# Mutating a nanobody against a Russulaceae protease propeptide/inhibitor

The target was a protease propeptide/inhibitor from Russulaceae: MAPITYKDKRYTIVFKNEVTEETVVKYMTDVVDAGGRLTQTYDWFLNGFCAAIPELHLQLLKSNNEIDYIEPEGLPKRL

The starting nanobody, numbered sequentially along its chain, was: DVQLQASGGGSVQAGGSLRLSCVASQNILYSYATGWYRQVPGSQRERVALIVGGEPLYAGSVEGRFTISRDNAKNSIYLQMNNLKPEDSAVYYCRAFSDTSYWGQGTQVTVSS

This is the structural model for those sequences.
Amino acid sequence: MAPITYKDKRYTIVFKNEVTEETVVKYMTDVVDAGGRLTQTYDWFLNGFCAAIPELHLQLLKSNNEIDYIEPEGLPKRL
Amino acid sequence: DVQLQASGGGSVQAGGSLRLSCVASQNILYSYATGWYRQVPGSQRERVALIVGGEPLYAGSVEGRFTISRDNAKNSIYLQMNNLKPEDSAVYYCRAFSDTSYWGQGTQVTVSS
């Protein structure tokens, strides 16, 4: 089993309804640039994304008014 | 302004394959993301695949059947579509993300049973 890194936990990031897809995709790019890994793109009903996110970058995301909520998520316990 | 030219659509039988191409007029492919979308008449345009920071992402309905790729030397993005199904029939649009979005004109894919 691969070692667990505490810096790269997985999260679902959901944005406020008024946030454009361009902005959401920009946040996705910022996560990848920070060393995170995108794990899934949901259907167009969910305005957001899922990613493994370094802890420092997650703190930056939490301070942002465009995000509605952030929830921890664990693979593969979702059915 | 950036222009995207999509091509490669056509008619195929279910189970067939097509490869879509999209050529950008400028090096916008160094921007933060590119992708493919599709639309059937009367529906909203839906996301099919994205490349974000070099990582490909797919809609669940196409995962395992479609492959998005990018060739920076040719200023192009591609969508390889395998095991096509009638529900994949749509106009396919390429998209590039920068300060605003740029869209291709679309290419029709028709899959008959």
């Amino acid at each position: 089993m691969a070692p667990i890194t505490y810096k790269d936990k997985r999260y679902t990031i959901v944005f406020k309804n008024e946030v454009t897809e361009e902005t959401v995709v920009k946040y996705m790019t910022d996560v990848v640039d920070a060393g995170g890994r995108l794990t899934q793109t949901y259907d167009w009903f969910l305005n957001g994304f899922c990613a493994a996110i370094p802890e420092l970058h997650l703190q930056l995301l939490k301070s942002n008014n465009e995000i509605d909520y952030i929830e921890p998520e664990g693979l593969p316990k979702r059915l | 302004d950036v222009q995207l030219q999509a091509s490669g659509g056509g008619s195929v039988q279910a189970g067939g394959s097509l490869r879509l191409s999209c050529v950008a007029s400028q090096n916008i492919l160094y921007s933060y993301a590119t992708g493919w979308y599709r639309q059937v008449p009367g529906s909203q345009r839906e996301r099919v695949a994205l490349i974000v920071g070099g990582e490909p992402l797919y809609a669940g309905s196409v995962e395992g059947r479609f492959t998005i790729s990018r060739d920076n030397a040719k200023n192009s993005i591609y969508l390889q579509m395998n095991n096509l199904k009638p529900e994949d029939s749509a106009v396919y649009y390429c998209r590039a993300f920068s300060d605003t979005s740029y869209w291709g004109q679309g290419t029709q894919v028709t899959v008959s049973s």

Every structure and binding outcome here was computed, not measured.

## E55W+S101Y

In the starting nanobody, the first parent, CDR2 residue E55 grazed target V32, and CDR3 residue S101 hydrogen-bonded to target E22. The mutant was predicted to bind more weakly. W55 lay against target V32, R37 and L38, but Y101 touched E22 without the hydrogen bond, a loss that may have outweighed the added packing.

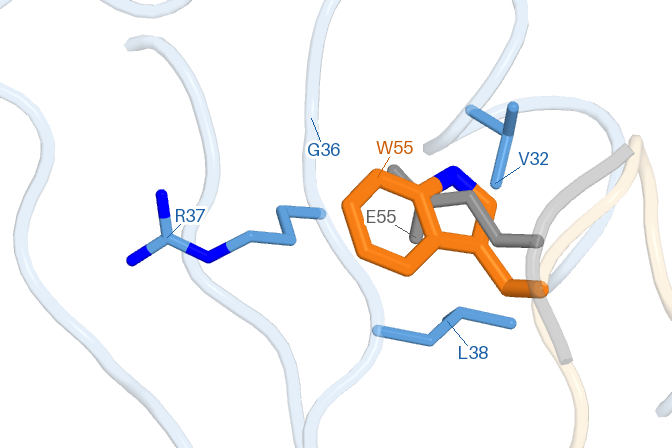
E55W beside target V32, R37 and L38, with the old side chain gray, the new one orange and target residues blue. Here and below, any dashes link polar atoms that lie close in one sampled model; a bond that most other predictions lack is treated as absent in the text.

## G53S

G53, in the nanobody's CDR2, made only glancing contact with target V32. Serine left predicted binding about the same, and the parent was kept. S53 rested against V32 and hydrogen-bonded to target D33, additions that apparently counted for little.

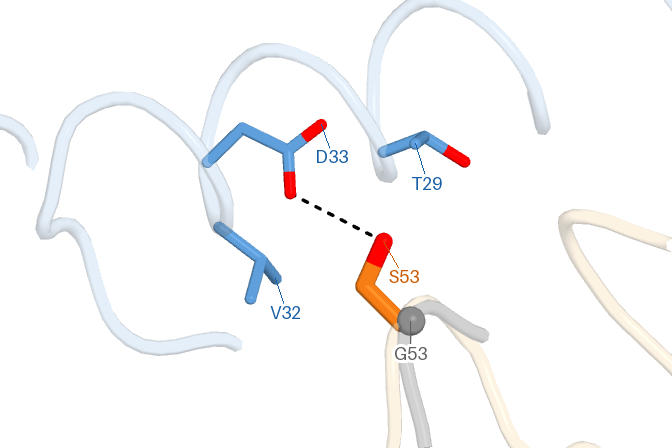
G53S with target T29, V32 and D33.

## L57I+F97G

The parent's L57 (CDR2) leaned on target L38, while its F97 (CDR3) covered target E22 and V25. Predicted binding weakened. I57 reached target L38 through T41, but G97 made no lasting contact, and binder R95 lost its salt bridges to target E21 and E22. Removing the ring probably cost both packing and support for R95.

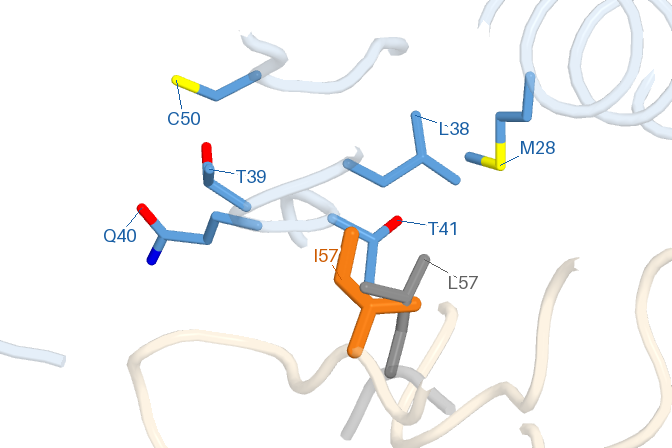
L57I with target L38, T39, Q40 and T41.

## L50F+E55D

Both mutations fell in CDR2, where L50 brushed target V25 and M28, and E55 brushed V32. This pair was predicted to bind more weakly. F50 met target W44, and D55 hydrogen-bonded to the backbone of target L38, so the contacts did not explain the decline.

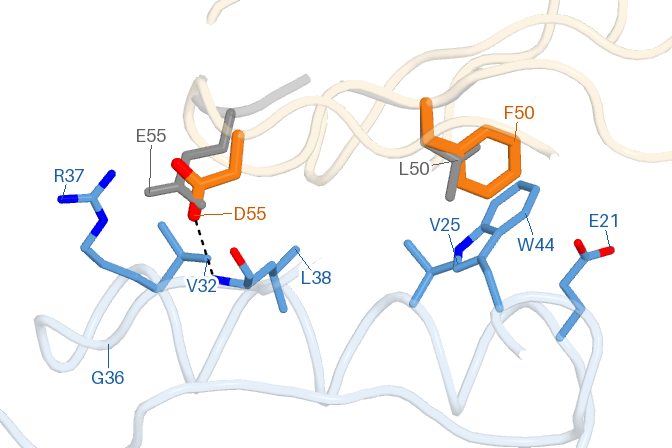
L50F+E55D with target V25, V32, L38 and W44.

## V52I+S101K

Binder V52, in CDR2, nestled against target M28, T29 and L38, while S101 hydrogen-bonded to target E22. The prediction was for weaker binding. I52 retained the same partners, whereas K101 had no stable contact, making the lost hydrogen bond a plausible cause.

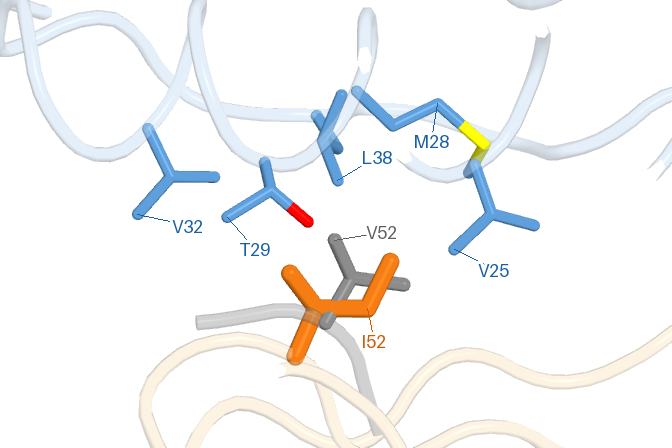
V52I with target M28, T29 and L38.

## Y32S

In CDR1, Y32 lay across target V25 and K26, hydrogen-bonded to the E22 backbone, and bonded to T29 through its own backbone. Predicted binding was essentially unchanged, and the parent stayed. S32 merely grazed T29, suggesting that the tyrosine's contacts were dispensable.

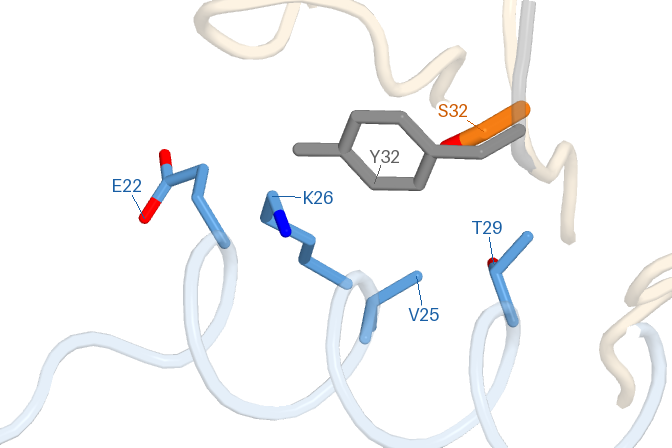
Y32S with target E22, V25, K26 and T29.

## G53F+E55D

The parent's G53 and E55 each lightly touched target V32. The mutant was predicted to bind far more weakly and could not be placed reliably on the target. E55D had previously allowed a defined complex, so phenylalanine, perhaps ill suited to sit near the charged target D33, was the likelier cause.

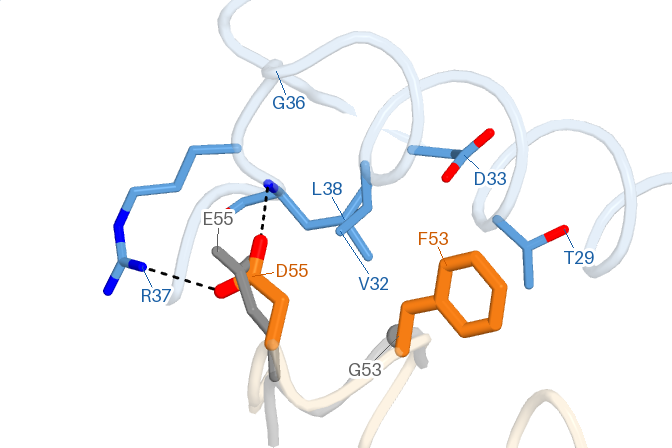
G53F+E55D with target V32, D33, R37 and L38.

## L57M+S101Y

Binder L57 rested on target L38, and binder S101 bonded to target E22. With both replaced, the nanobody was expected to bind more weakly. M57 contacted target W44 instead of L38, and Y101 had no steady partner. Either loss could have mattered.

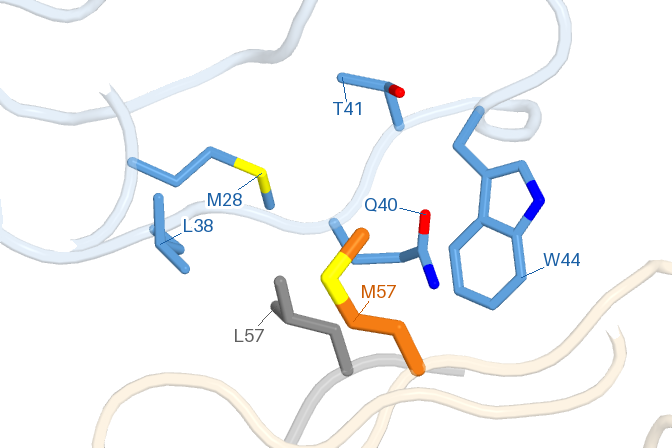
L57M with target L38, T41 and W44.

## V52I+L57S

CDR2 residues V52 and L57 both touched target L38, with V52 also reaching M28 and T29. Predicted binding fell sharply, and no trustworthy arrangement of the complex emerged. Since I52 had earlier preserved its contacts, the small, polar S57 may have undone the hydrophobic cover over L38.

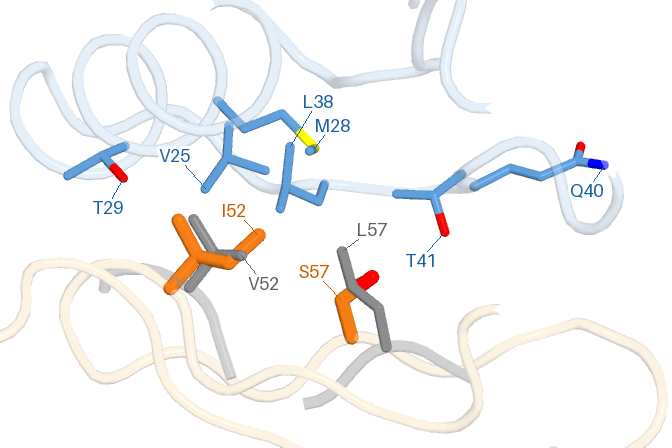
V52I+L57S with target M28, T29 and L38.

## R95W+S101R

In CDR3, R95 formed salt bridges with target E21 and E22, and S101 hydrogen-bonded to E22. This mutant was predicted to bind much more weakly, and its position on the target was uncertain. Tryptophan could not pair with the acidic charges, and arginine at 101 apparently did not compensate.

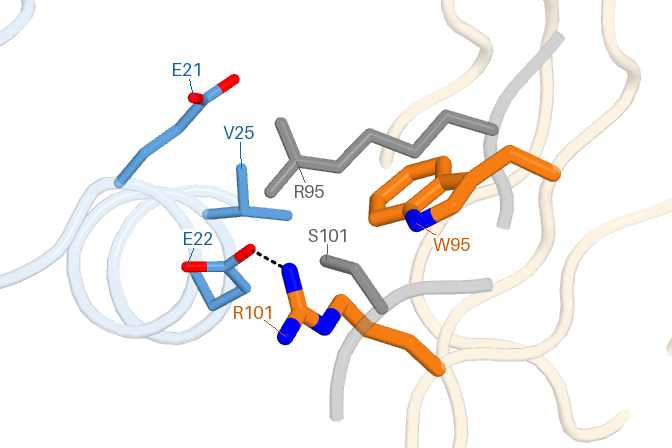
R95W+S101R with target E21, E22 and V25.

## P56K+F97I

The parent's P56 (CDR2) had no consistent target contact, while F97 sat on target E22 and V25. The mutant was predicted to bind more tightly and became the parent. I97 kept both partners, and K56 skimmed target Q40. Binder R47 gained packing and a hydrogen bond with target Y42, and binder E55 gained contact with target R37. Replacing proline may have let CDR2 settle, although neither mutation was tested alone.

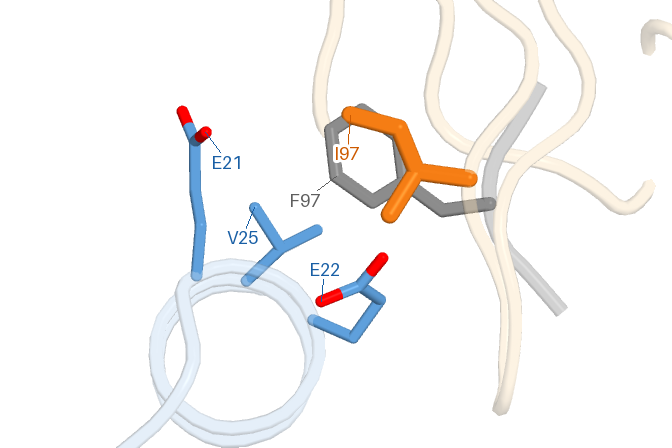
F97I with target E21, E22 and V25.

## A59Y

A59, in the new parent's CDR2, only just reached target Y42. Tyrosine tightened predicted binding and was carried forward. Its ring lay against target T41, Y42 and W44, probably filling space that alanine had left empty. In the framework, Q44 gained contact with target W44, and R47 traded Y42 for hydrogen bonds to the backbone of target W44 and L46.

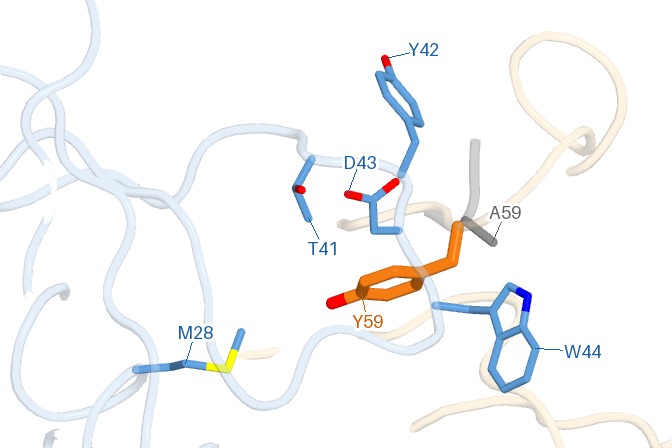
A59Y with target T41, Y42 and W44.

## E55S+R95G

Binder E55 now lay along target R37 and L38, hydrogen-bonding to the L38 backbone, while R95 paired with target E21 and E22. Far weaker binding was predicted. Neither replacement held on to the target, and the nanobody shifted. Losing the salt bridges was a likely cause, though losing E55's contacts could have contributed.

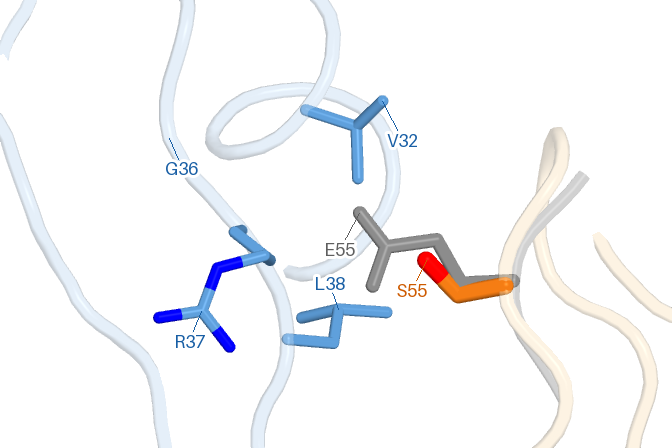
E55S with target R37 and L38.

## Y59A+I97M

The parent's Y59 covered target T41, Y42 and W44, and its I97 touched target E22 and V25. The mutant was predicted to bind more weakly. M97 kept the same partners, but A59 lost contact, and the hydrogen bonds from binder R47 to target L46 and binder Y58 to target Q40 disappeared. This pointed to the missing ring without excluding an effect of methionine.

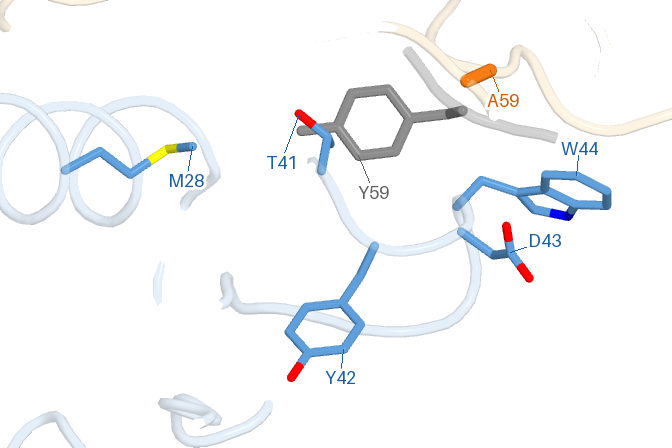
Y59A with target T41, Y42 and W44.

## Y59F

This mutation removed only the hydroxyl from binder Y59, which contacted target T41, Y42 and W44. Predicted binding weakened. F59 retained T41 and W44 but not Y42, and binder E55 came away from target R37. The hydroxyl may have helped seat the ring, although no hydrogen bond from it was evident.

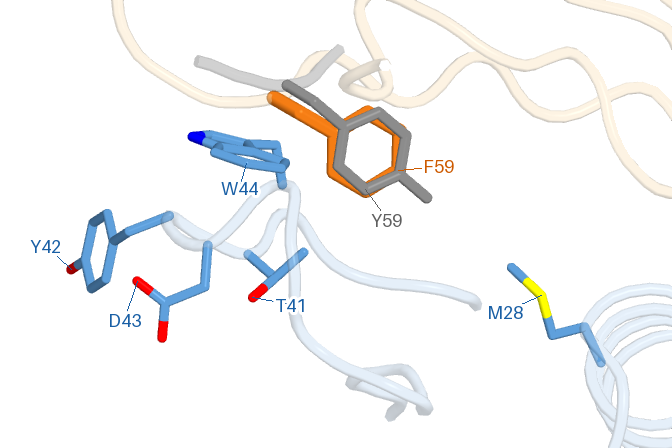
Y59F with target T41, Y42 and W44.

## A33S+G53R

Binder A33 (CDR1) grazed target V25, and G53 grazed target V32. The mutant was predicted to bind more tightly, and both mutations were kept. S33 touched target V25 and T29 only lightly, whereas R53 stretched along target T29, V32 and D33 and formed a salt bridge with D33. That charge pairing was the likelier source of the gain, though it was not isolated.

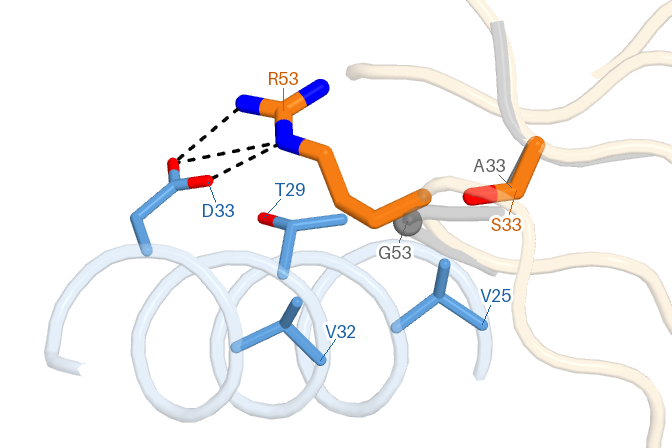
A33S+G53R with target V25, T29, V32 and D33.

## A33S+G53R+P56K+A59Y+F97I

The best design carried these five mutations and was predicted to bind far more tightly than the starting nanobody, with a confidently modelled interface.

Its sequence was: DVQLQASGGGSVQAGGSLRLSCVASQNILYSYSTGWYRQVPGSQRERVALIVRGEKLYYGSVEGRFTISRDNAKNSIYLQMNNLKPEDSAVYYCRAISDTSYWGQGTQVTVSS

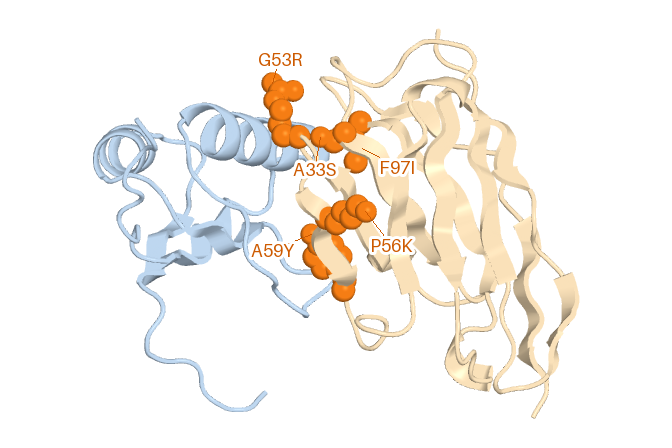
The final complex, with the target pale blue, the nanobody pale orange and the mutated side chains as orange spheres.

## What the predictions favored

At the target's helical E21 and E22, the predictions favored positive charge and hydrogen-bond donors: binder R95 bridging both, Y37 and R47 engaging E21, and a small serine at 101 bonding to E22. Farther along, target D33 suited arginine at binder 53. Serine there was neutral and phenylalanine accompanied a large predicted loss, suggesting that charge mattered more than size.

Hydrophobic packing came from binder I97 on target V25, V52 on target M28 and L38, and L57 on L38. Along the target's loop, the preferred binder residues were glutamate at 55, bonding to the L38 backbone, and tyrosine at 59, against T41 and W44, supported by framework contacts. Binder Y32 appeared optional.

The predictions argued against phenylalanine or alanine at binder 59. They also disfavored mutants that replaced R95, S101, L57 or E55, or carried L50F, V52I or F97G, although those mutations were tested only in pairs and their individual costs remained uncertain.